# Mutating a nanobody against a HicA family toxin

The target is a type II toxin-antitoxin system HicA family toxin from Pseudomonadota.

Target sequence: MFFSRISPLTYKEVSSALKRLGFVMKPKKSTAHEQWIRVDERGKFLVTVDKHLSPFDKALIQSMARQAGMTTKEFFKECKK

Starting nanobody, numbered sequentially along the chain: QLQLVESGGGLVQAGGSMRLSCAASGSISSHTMGWHRQAPGKQRELVAAILFGFTNYDDSVKGRFTISRDNTKNTVYLQMNSLKVEDTAVYYCARLTAGRYGKIYWGQGTQVTVSS

Co-folded model of the target and the binder:
């Protein structure tokens, strides 16, 4: 059985995971729309987090994982730590 | 290959200040650098991170701690103000590297003890 079920994630779960993954939030232009960046040898990764959409559903989790350069399974696992 | 060496830890009274330094043996300018801490019996936790001019902090240290770096010296700093007994921990410098499964490079740690 692989990750076939994704429960909603809270903003705290997502933001804490992004911090652990080495993302740093850019200065906010608005209170709701956050941009988290990471740079490594392969390039720049930008994850957009809309705080008002928390708890994040499966579609949003999949989108954030893709932006982070990760599979949904990897990203979800990091968020549940 | 990359070596990270922390310094500046020690004993400090609550309410006091302390500055930690982390010297890197190689370039850090294009990597996320961070400080983590591990209190006795607890898991290692991220305290602060810096990438270029952008910074993040754990909620427990916001407004009290400041991360900075000097790329010409390959050095990362953690300025810790208004220290609390709860800040007592071994502090580790880290370089986050290479991709989603990349290795984190850790220093050996420096002890910070905050007495009341």
């Amino acid at each position: 059985m692989f990750f076939s079920r994704i429960s909603p994630l809270t903003y705290k779960e997502v933001s804490s995971a992004l911090k652990r993954l080495g993302f740093v939030m850019k200065p906010k232009k608005s209170t709701a729309h956050e941009q988290w960046i990471r740079v490594d040898e392969r390039g720049k990764f930008l994850v957009t987090v809309d705080k008002h959409l928390s708890p994040f559903d499966k579609a949003l989790i999949q989108s954030m994982a893709r932006q982070a350069g990760m599979t949904t399974k990897e990203f979800f696992k990091e968020c549940k730590k | 290959q990359l070596q990270l060496v922390e310094s500046g830890g020690g004993l400090v009274q609550a309410g006091g200040s302390m500055r930690l330094s982390c010297a890197a043996s190689g370039s850090i300018s294009s990597h996320t650098m961070g400080w983590h801490r591990q209190a006795p019996g607890k898991q290692r936790e991220l305290v602060a991170a810096i990438l270029f001019g952008f910074t993040n902090y754990d909620d427990s240290v916001k407004g009290r701690f400041t991360i900075s770096r000097d790329n010409t010296k390959n050095t990362v700093y953690l300025q810790m103000n208004s220290l609390k007994v709860e800040d007592t921990a071994v502090y580790y410098c880290a370089r986050l590297t290479a991709g989603r499964y990349g290795k984190i490079y850790w220093g050996q740690g420096t002890q910070v003890t905050v007495s009341s």

Every structure and binding outcome here comes from computed predictions, and none is measured.

## Trial 1: T32W+L51W

The T32W+L51W variant is predicted to be a worse binder than the parent sequence, meaning the best design so far. In the parent, T32 in CDR1 hydrogen bonds to the backbone of target G22, while L51 in CDR2 nestles against target V24, I37, R38 and V39. The variant cannot be placed reliably. Tryptophan may be too bulky for one or both sites, and the pair is dropped.

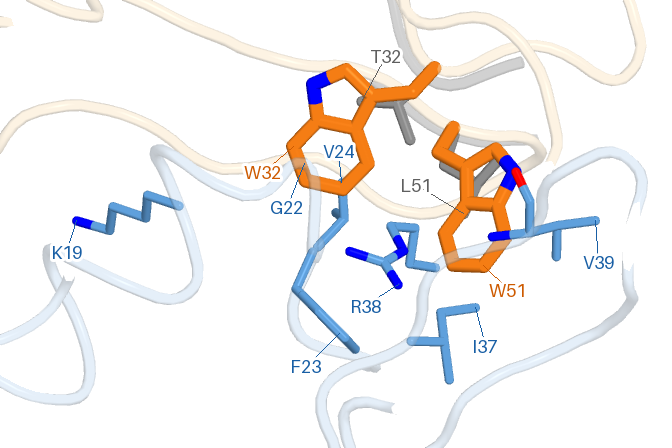
T32W+L51W laid onto the parent's pose near target G22, V24 and I37, with old side chains gray, new ones orange and target residues blue. Only one of the repeated predictions is pictured each time, with dashes for its possible hydrogen bonds; the text goes by what most predictions agree on, which may be fewer bonds.

## Trial 2: G99D+R100N+Y101K

Going by the prediction, my guess is that G99D+R100N+Y101K leaves binding about unchanged. The nanobody's CDR3 gives up both the R100 salt bridge and the Y101 contact with target E74, and N100 only grazes target E41. Framework D59 also loses its salt bridge to target K12. Those charge pairs seem dispensable here, but with no gain, the parent stays.

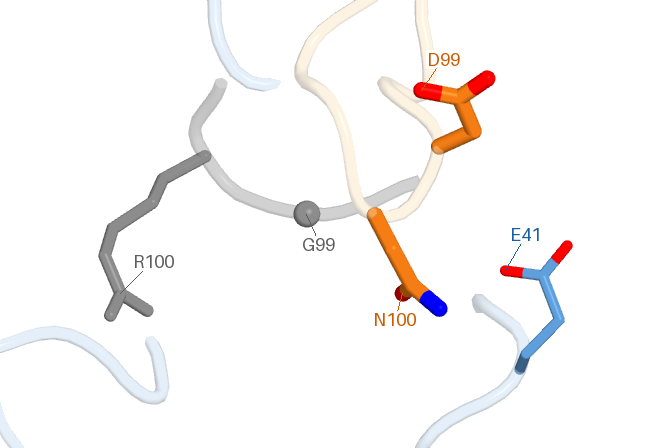
G99D and R100N near target E41, with the old binder laid onto the new pose.

## Trial 3: D58E+A98L

The D58E+A98L variant shows essentially unchanged binding in the model. Neither acid at nanobody position 58 makes lasting contact, and position 98 only skims the area around target D40, as alanine or leucine. Both mutations probably lie too far out to matter, and neither is kept.

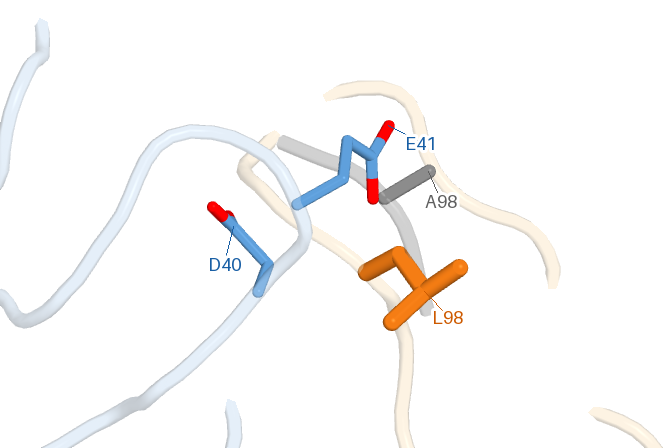
A98L beside target D40 and E41.

## Trial 4: L51F+N56Y+Y101N

With L51F+N56Y+Y101N, computed binding comes out weaker than for the parent sequence. The parent's L51 and N56 both lean on target V24, and the N56 amide hydrogen bonds to the backbone of target F23 and M25. Aromatic rings could crowd that patch, though the variant has no trustworthy pose, and it also removes the tyrosine next to target E74.

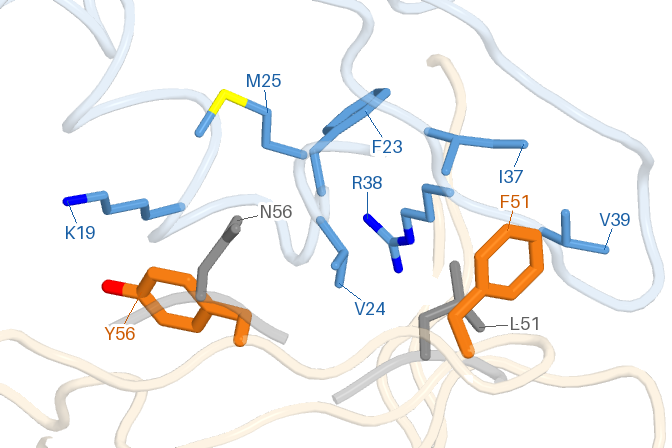
L51F and N56Y with target F23, V24, M25 and I37.

## Trial 5: F54N+Y101H

F54N+Y101H has no appreciable effect on predicted binding. Nanobody N54 still reaches target V24 and K26, but not P27 and I37, which the phenyl ring covered. In CDR3, H101 makes no persistent contact and R100 loses its salt bridge to target E74. The contacts don't explain why these losses cost so little. The parent stays.

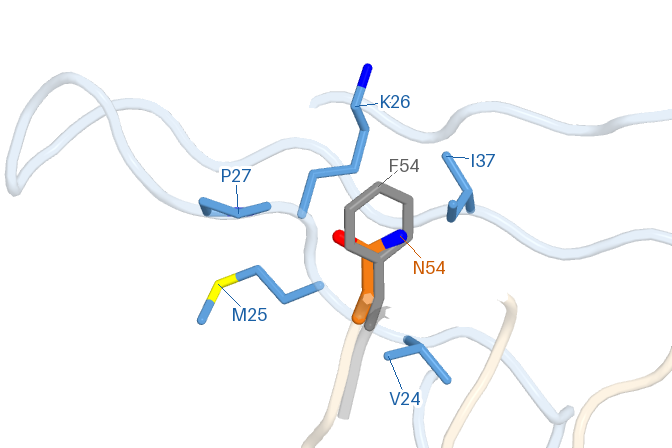
F54N with target V24, K26, P27 and I37.

## Trial 6: T32Q+L51V

The T32Q+L51V variant is expected to associate less readily than the parent sequence, and its placement is uncertain. Glutamine can hydrogen bond, but may be too long to meet the target's G22 backbone as threonine does. Valine is shorter than leucine and may underfill the space by target V24 and I37. Either could be responsible.

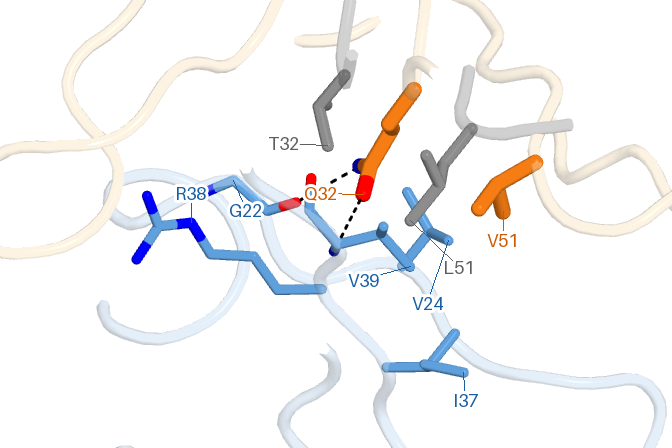
T32Q+L51V near target G22, V24 and I37.

## Trial 7: L96R+R100P

L96R+R100P is modelled as about as good a binder as the parent sequence. Nanobody L96 rests on target G22, while R96 also reaches target L21 and hydrogen bonds to the R20 backbone. R100P exchanges a salt bridge with target E74 for nonpolar contact with target M70. Gains and losses may cancel, and the pair is not adopted.

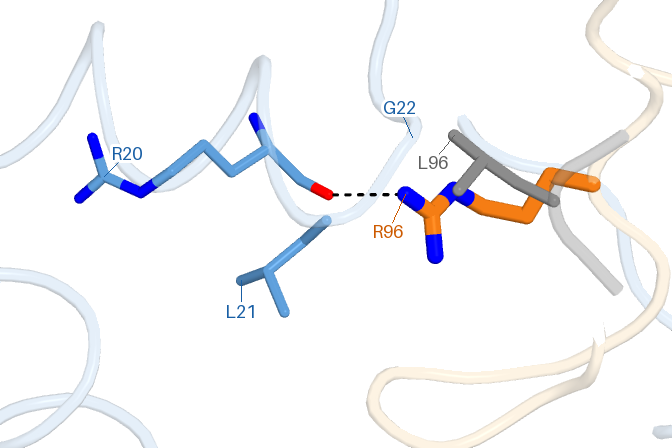
L96R alongside target R20, L21 and G22.

## Trial 8: S30D+L96R

My reading of the prediction is that S30D+L96R weakens binding. The parent's S30 only brushes target V39, and the variant gives no dependable geometry. Since L96R is tolerated alongside R100P, I suspect the new charge beside that hydrophobic valine, although the arginine might instead depend on the proline.

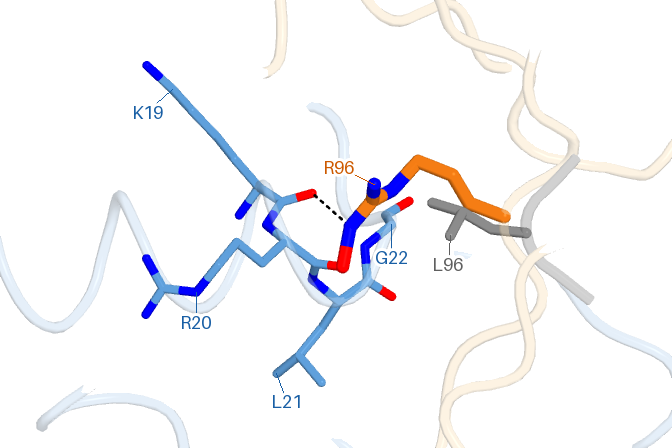
L96R with target residues K19 through G22.

## Trial 9: T32I+L96R+R100E

The T32I+L96R+R100E variant shows reduced predicted binding, with no well-defined pose. Isoleucine keeps threonine's branching but lacks a hydroxyl to bond with the target's G22 backbone. R100E puts an acid where the parent pairs with target E74, inviting repulsion. Both are plausible costs that this trial cannot separate.

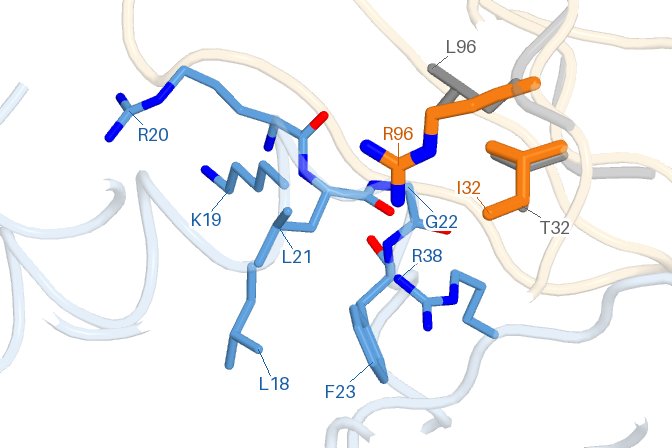
T32I and L96R laid onto the parent's pose near target R20, L21 and G22.

## Trial 10: F54Y+T55A

With F54Y+T55A, modelled binding comes out stronger than for the parent sequence. Nanobody Y54 keeps a ring against target K26, P27 and I37 but lets go of V24, which the nanobody's A55 only grazes. Nearby, L51 loses its contact with target V39. A hydroxyl might suit a ring lying next to lysine, but no new bond accounts for the gain. Both mutations enter the parent sequence.

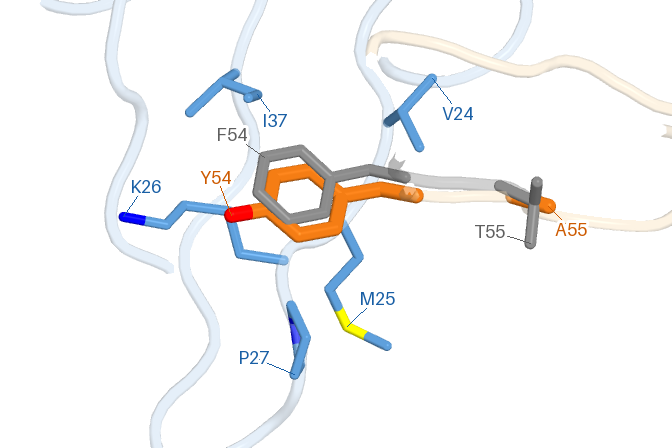
F54Y+T55A with target V24, K26, P27 and I37.

## Trial 11: L96R+A98V+Y101I

L96R+A98V+Y101I weakens predicted binding. In the updated parent, Y101 lies against target M70 and E74 and hydrogen bonds to the latter, whereas I101 only skims target L21 and M70. Nanobody V98 remains marginal, and R96 gains hydrogen bonds to the backbone of target R20 and L21. Losing the tyrosine may outweigh those bonds, or the arginine may carry its own cost.

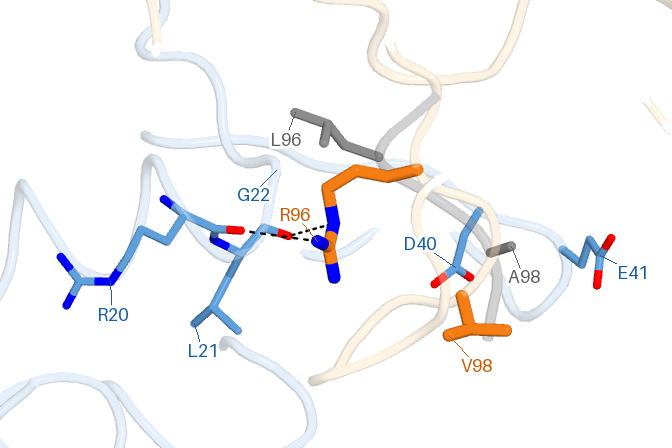
L96R and A98V with target R20, L21, G22 and D40.

## Trial 12: N56K+R100E

From the model, I expect N56K+R100E to weaken binding greatly. The parent's N56 fits against target V24 and M25 and bonds to the M25 backbone, a geometry that a long, charged lysine is unlikely to reproduce. R100E again reverses the charge facing target E74. No convincing pose emerges, so both explanations are inferences.

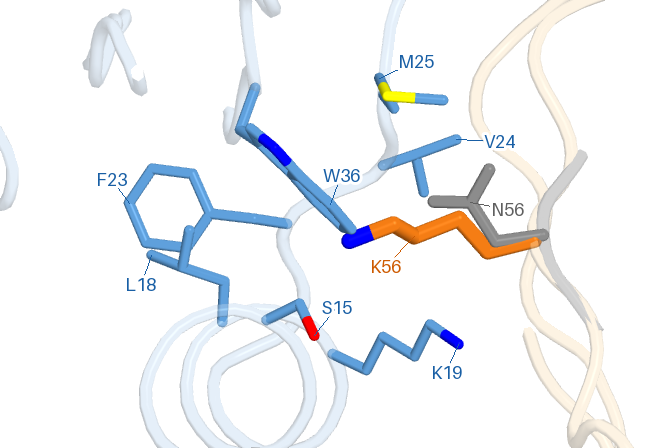
N56K laid onto the parent's pose near target K19, V24 and M25.

## Trial 13: Y57N+Y101G

The Y57N+Y101G variant shows reduced binding in the prediction. Glycine leaves nothing to replace the tyrosine's contacts with target M70 and E74, and may loosen CDR3. The nanobody does gain a hydrogen bond from its N57 backbone and a salt bridge from D59, both to target K19, and its L51 regains target V39. Apparently that is not enough.

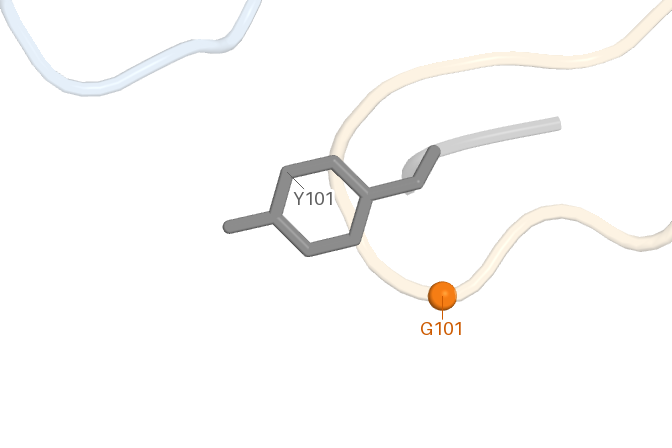
Y101G, with the old binder laid onto the new pose and no target residue near enough to draw.

## Trial 14: S30F+A98S

S30F+A98S is predicted to associate far more readily than the parent sequence. Neither new side chain does much directly: F30 brushes target V39, and S98 brushes target R38 and E41. The visible change is at nanobody Y101, which now lies against target R38 and hydrogen bonds to target R42 and the A68 backbone. This suggests an indirect effect on how CDR3 sits, though neither mutation can be credited alone. Both are carried forward.

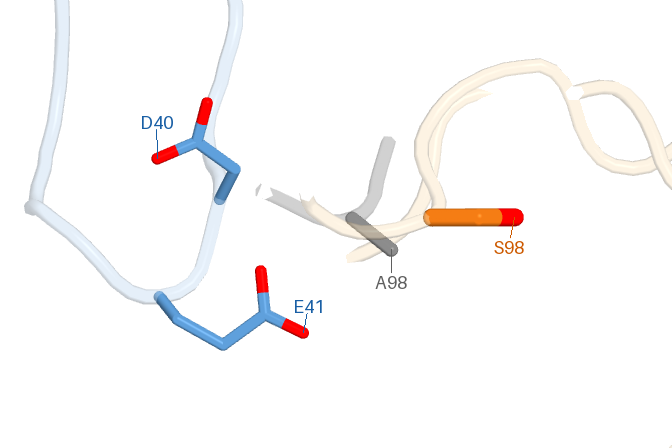
A98S next to target D40 and E41.

## Trial 15: T32I+Y101G

The T32I+Y101G variant is computed to be a far worse binder than the parent sequence, and its position on the target is unresolved. It removes the hydroxyl that bonds to target G22, together with a tyrosine now settled among target L21, R38, R42 and M70. Losing footholds in both CDR1 and CDR3 would fit a drop this large.

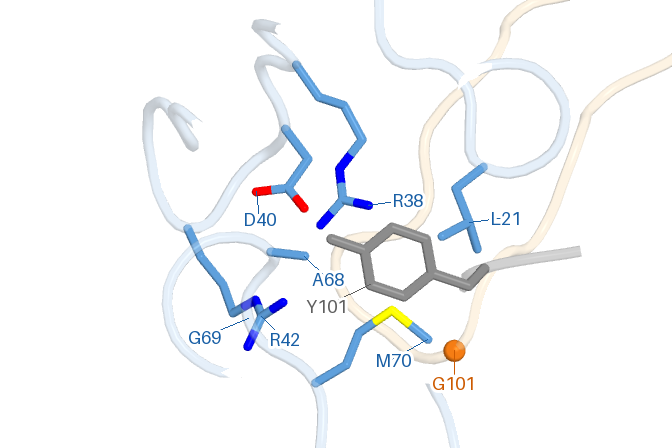
Y101G among target L21, R38, R42, A68 and M70.

## Trial 16: T97P+R100P+Y101R

My guess, following the prediction, is that T97P+R100P+Y101R strengthens binding. Nanobody position 97 switches from target R38 to L21, P100 settles against target M70, and R101 trades the tyrosine's network for a salt bridge with target E74. The prolines offer nonpolar surface to hydrophobic partners and may stiffen the loop, while arginine complements the acid. All three join the parent sequence as a set.

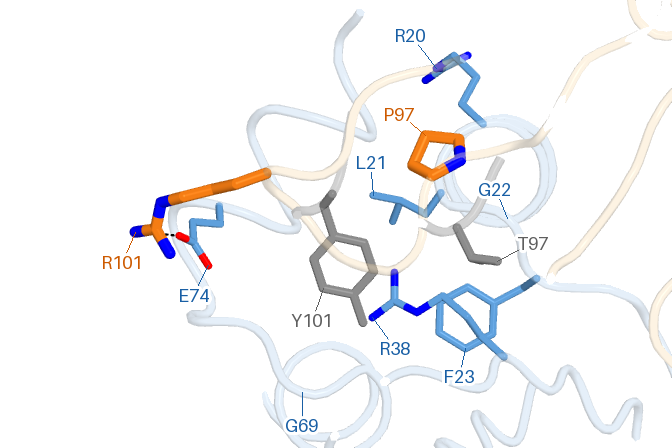
T97P and Y101R with target L21, R38 and E74.

## Trial 17: T32I+P100R

The T32I+P100R variant shows sharply reduced modelled binding and cannot be placed with any certainty. It removes the hydroxyl facing target G22 and the proline touching target M70. Earlier parents carry arginine at 100, but it may suit the rebuilt loop less well, or T32I may account for the drop.

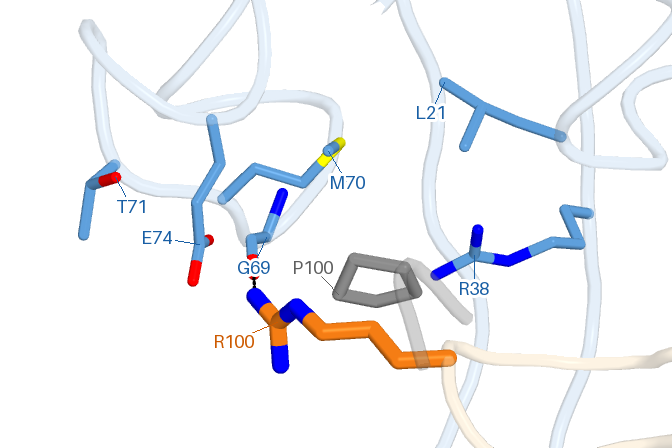
P100R near target M70 and E74.

## Trial 18: N56W+P97W+R101Y

With N56W+P97W+R101Y, predicted binding comes out far weaker than for the parent sequence. Tryptophans replace the small amide bonded to target M25 and the compact proline against target L21, and tyrosine cannot form a salt bridge with target E74. Crowding and lost polar contacts are likely causes, but there is no reliable pose to check.

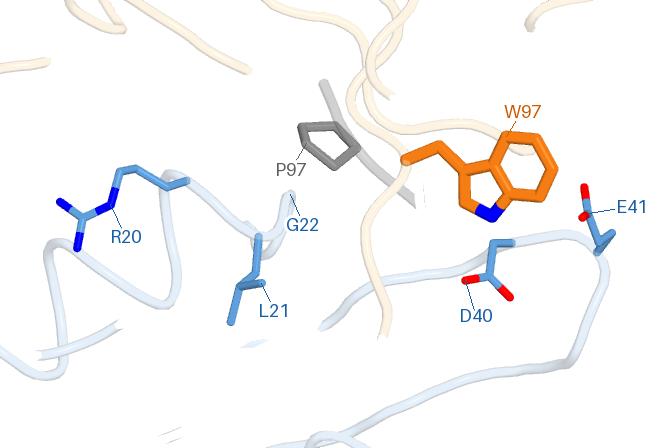
P97W with target R20, L21, G22 and D40.

## Trial 19: A49F+S98N

A49F+S98N greatly weakens computed binding, even though both side chains gain contact. The nanobody's F49 presses against target K19 and V24, where alanine hardly reached V24, and its N98 meets target D40. Meanwhile, nanobody R101 loses its salt bridge to target E74. The extra bulk may shift the binder out of its preferred fit, and the pair is discarded.

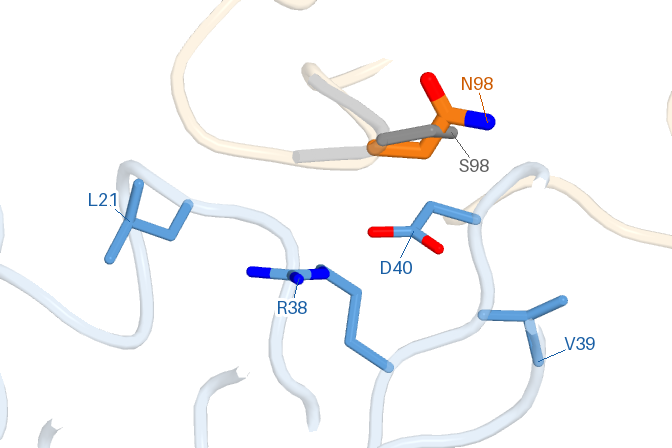
S98N beside target R38, V39 and D40.

## The resulting design and what the target wants

The best design is the one from trial 16, carrying S30F+F54Y+T55A+T97P+A98S+R100P+Y101R. It is predicted to bind far better than the starting nanobody, with a confidently modelled interface.

Final sequence: QLQLVESGGGLVQAGGSMRLSCAASGSISFHTMGWHRQAPGKQRELVAAILFGYANYDDSVKGRFTISRDNTKNTVYLQMNSLKVEDTAVYYCARLPSGPRGKIYWGQGTQVTVSS

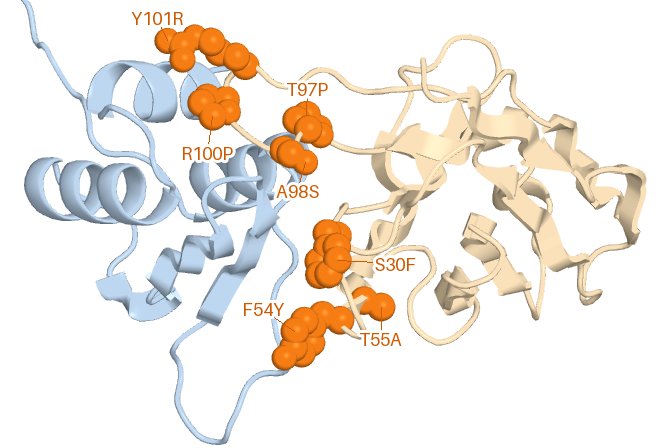
The whole final complex, with the target pale blue, the nanobody pale orange and side chains that differ from the start as orange spheres.

The predictions favor short polar side chains that reach the backbone of the target's G22 to M25 loop, with nanobody T32 bonding to G22 and nanobody N56 to M25. They also favor a medium-sized aliphatic residue, L51, against target V24, I37 and R38. Every variant altering one of these three positions fares worse, although always in company with other mutations. Beside them, nanobody F52 covers target V39 and Y54 covers target K26, P27 and I37, though position 54 also tolerates asparagine in one combination.

In CDR3, the favored arrangement sets nonpolar L96, P97 and P100 against target G22, L21 and M70 respectively, with R101 supplying a positive charge for target E74. Tyrosine also serves at 101 in the earlier loop, so the best choice there seems to depend on its neighbours. The nanobody's F30 and S98 are favored as a pair despite little direct contact.

The predictions argue against large aromatics at nanobody positions 32, 49, 51, 56 and 97, losing the hydroxyl at 32, glutamate at 100 and glycine at 101, each judged only within combinations. Extra contacts alone are a poor guide: L96R can add hydrogen bonds to the target's backbone, yet no variant carrying it improves predicted binding.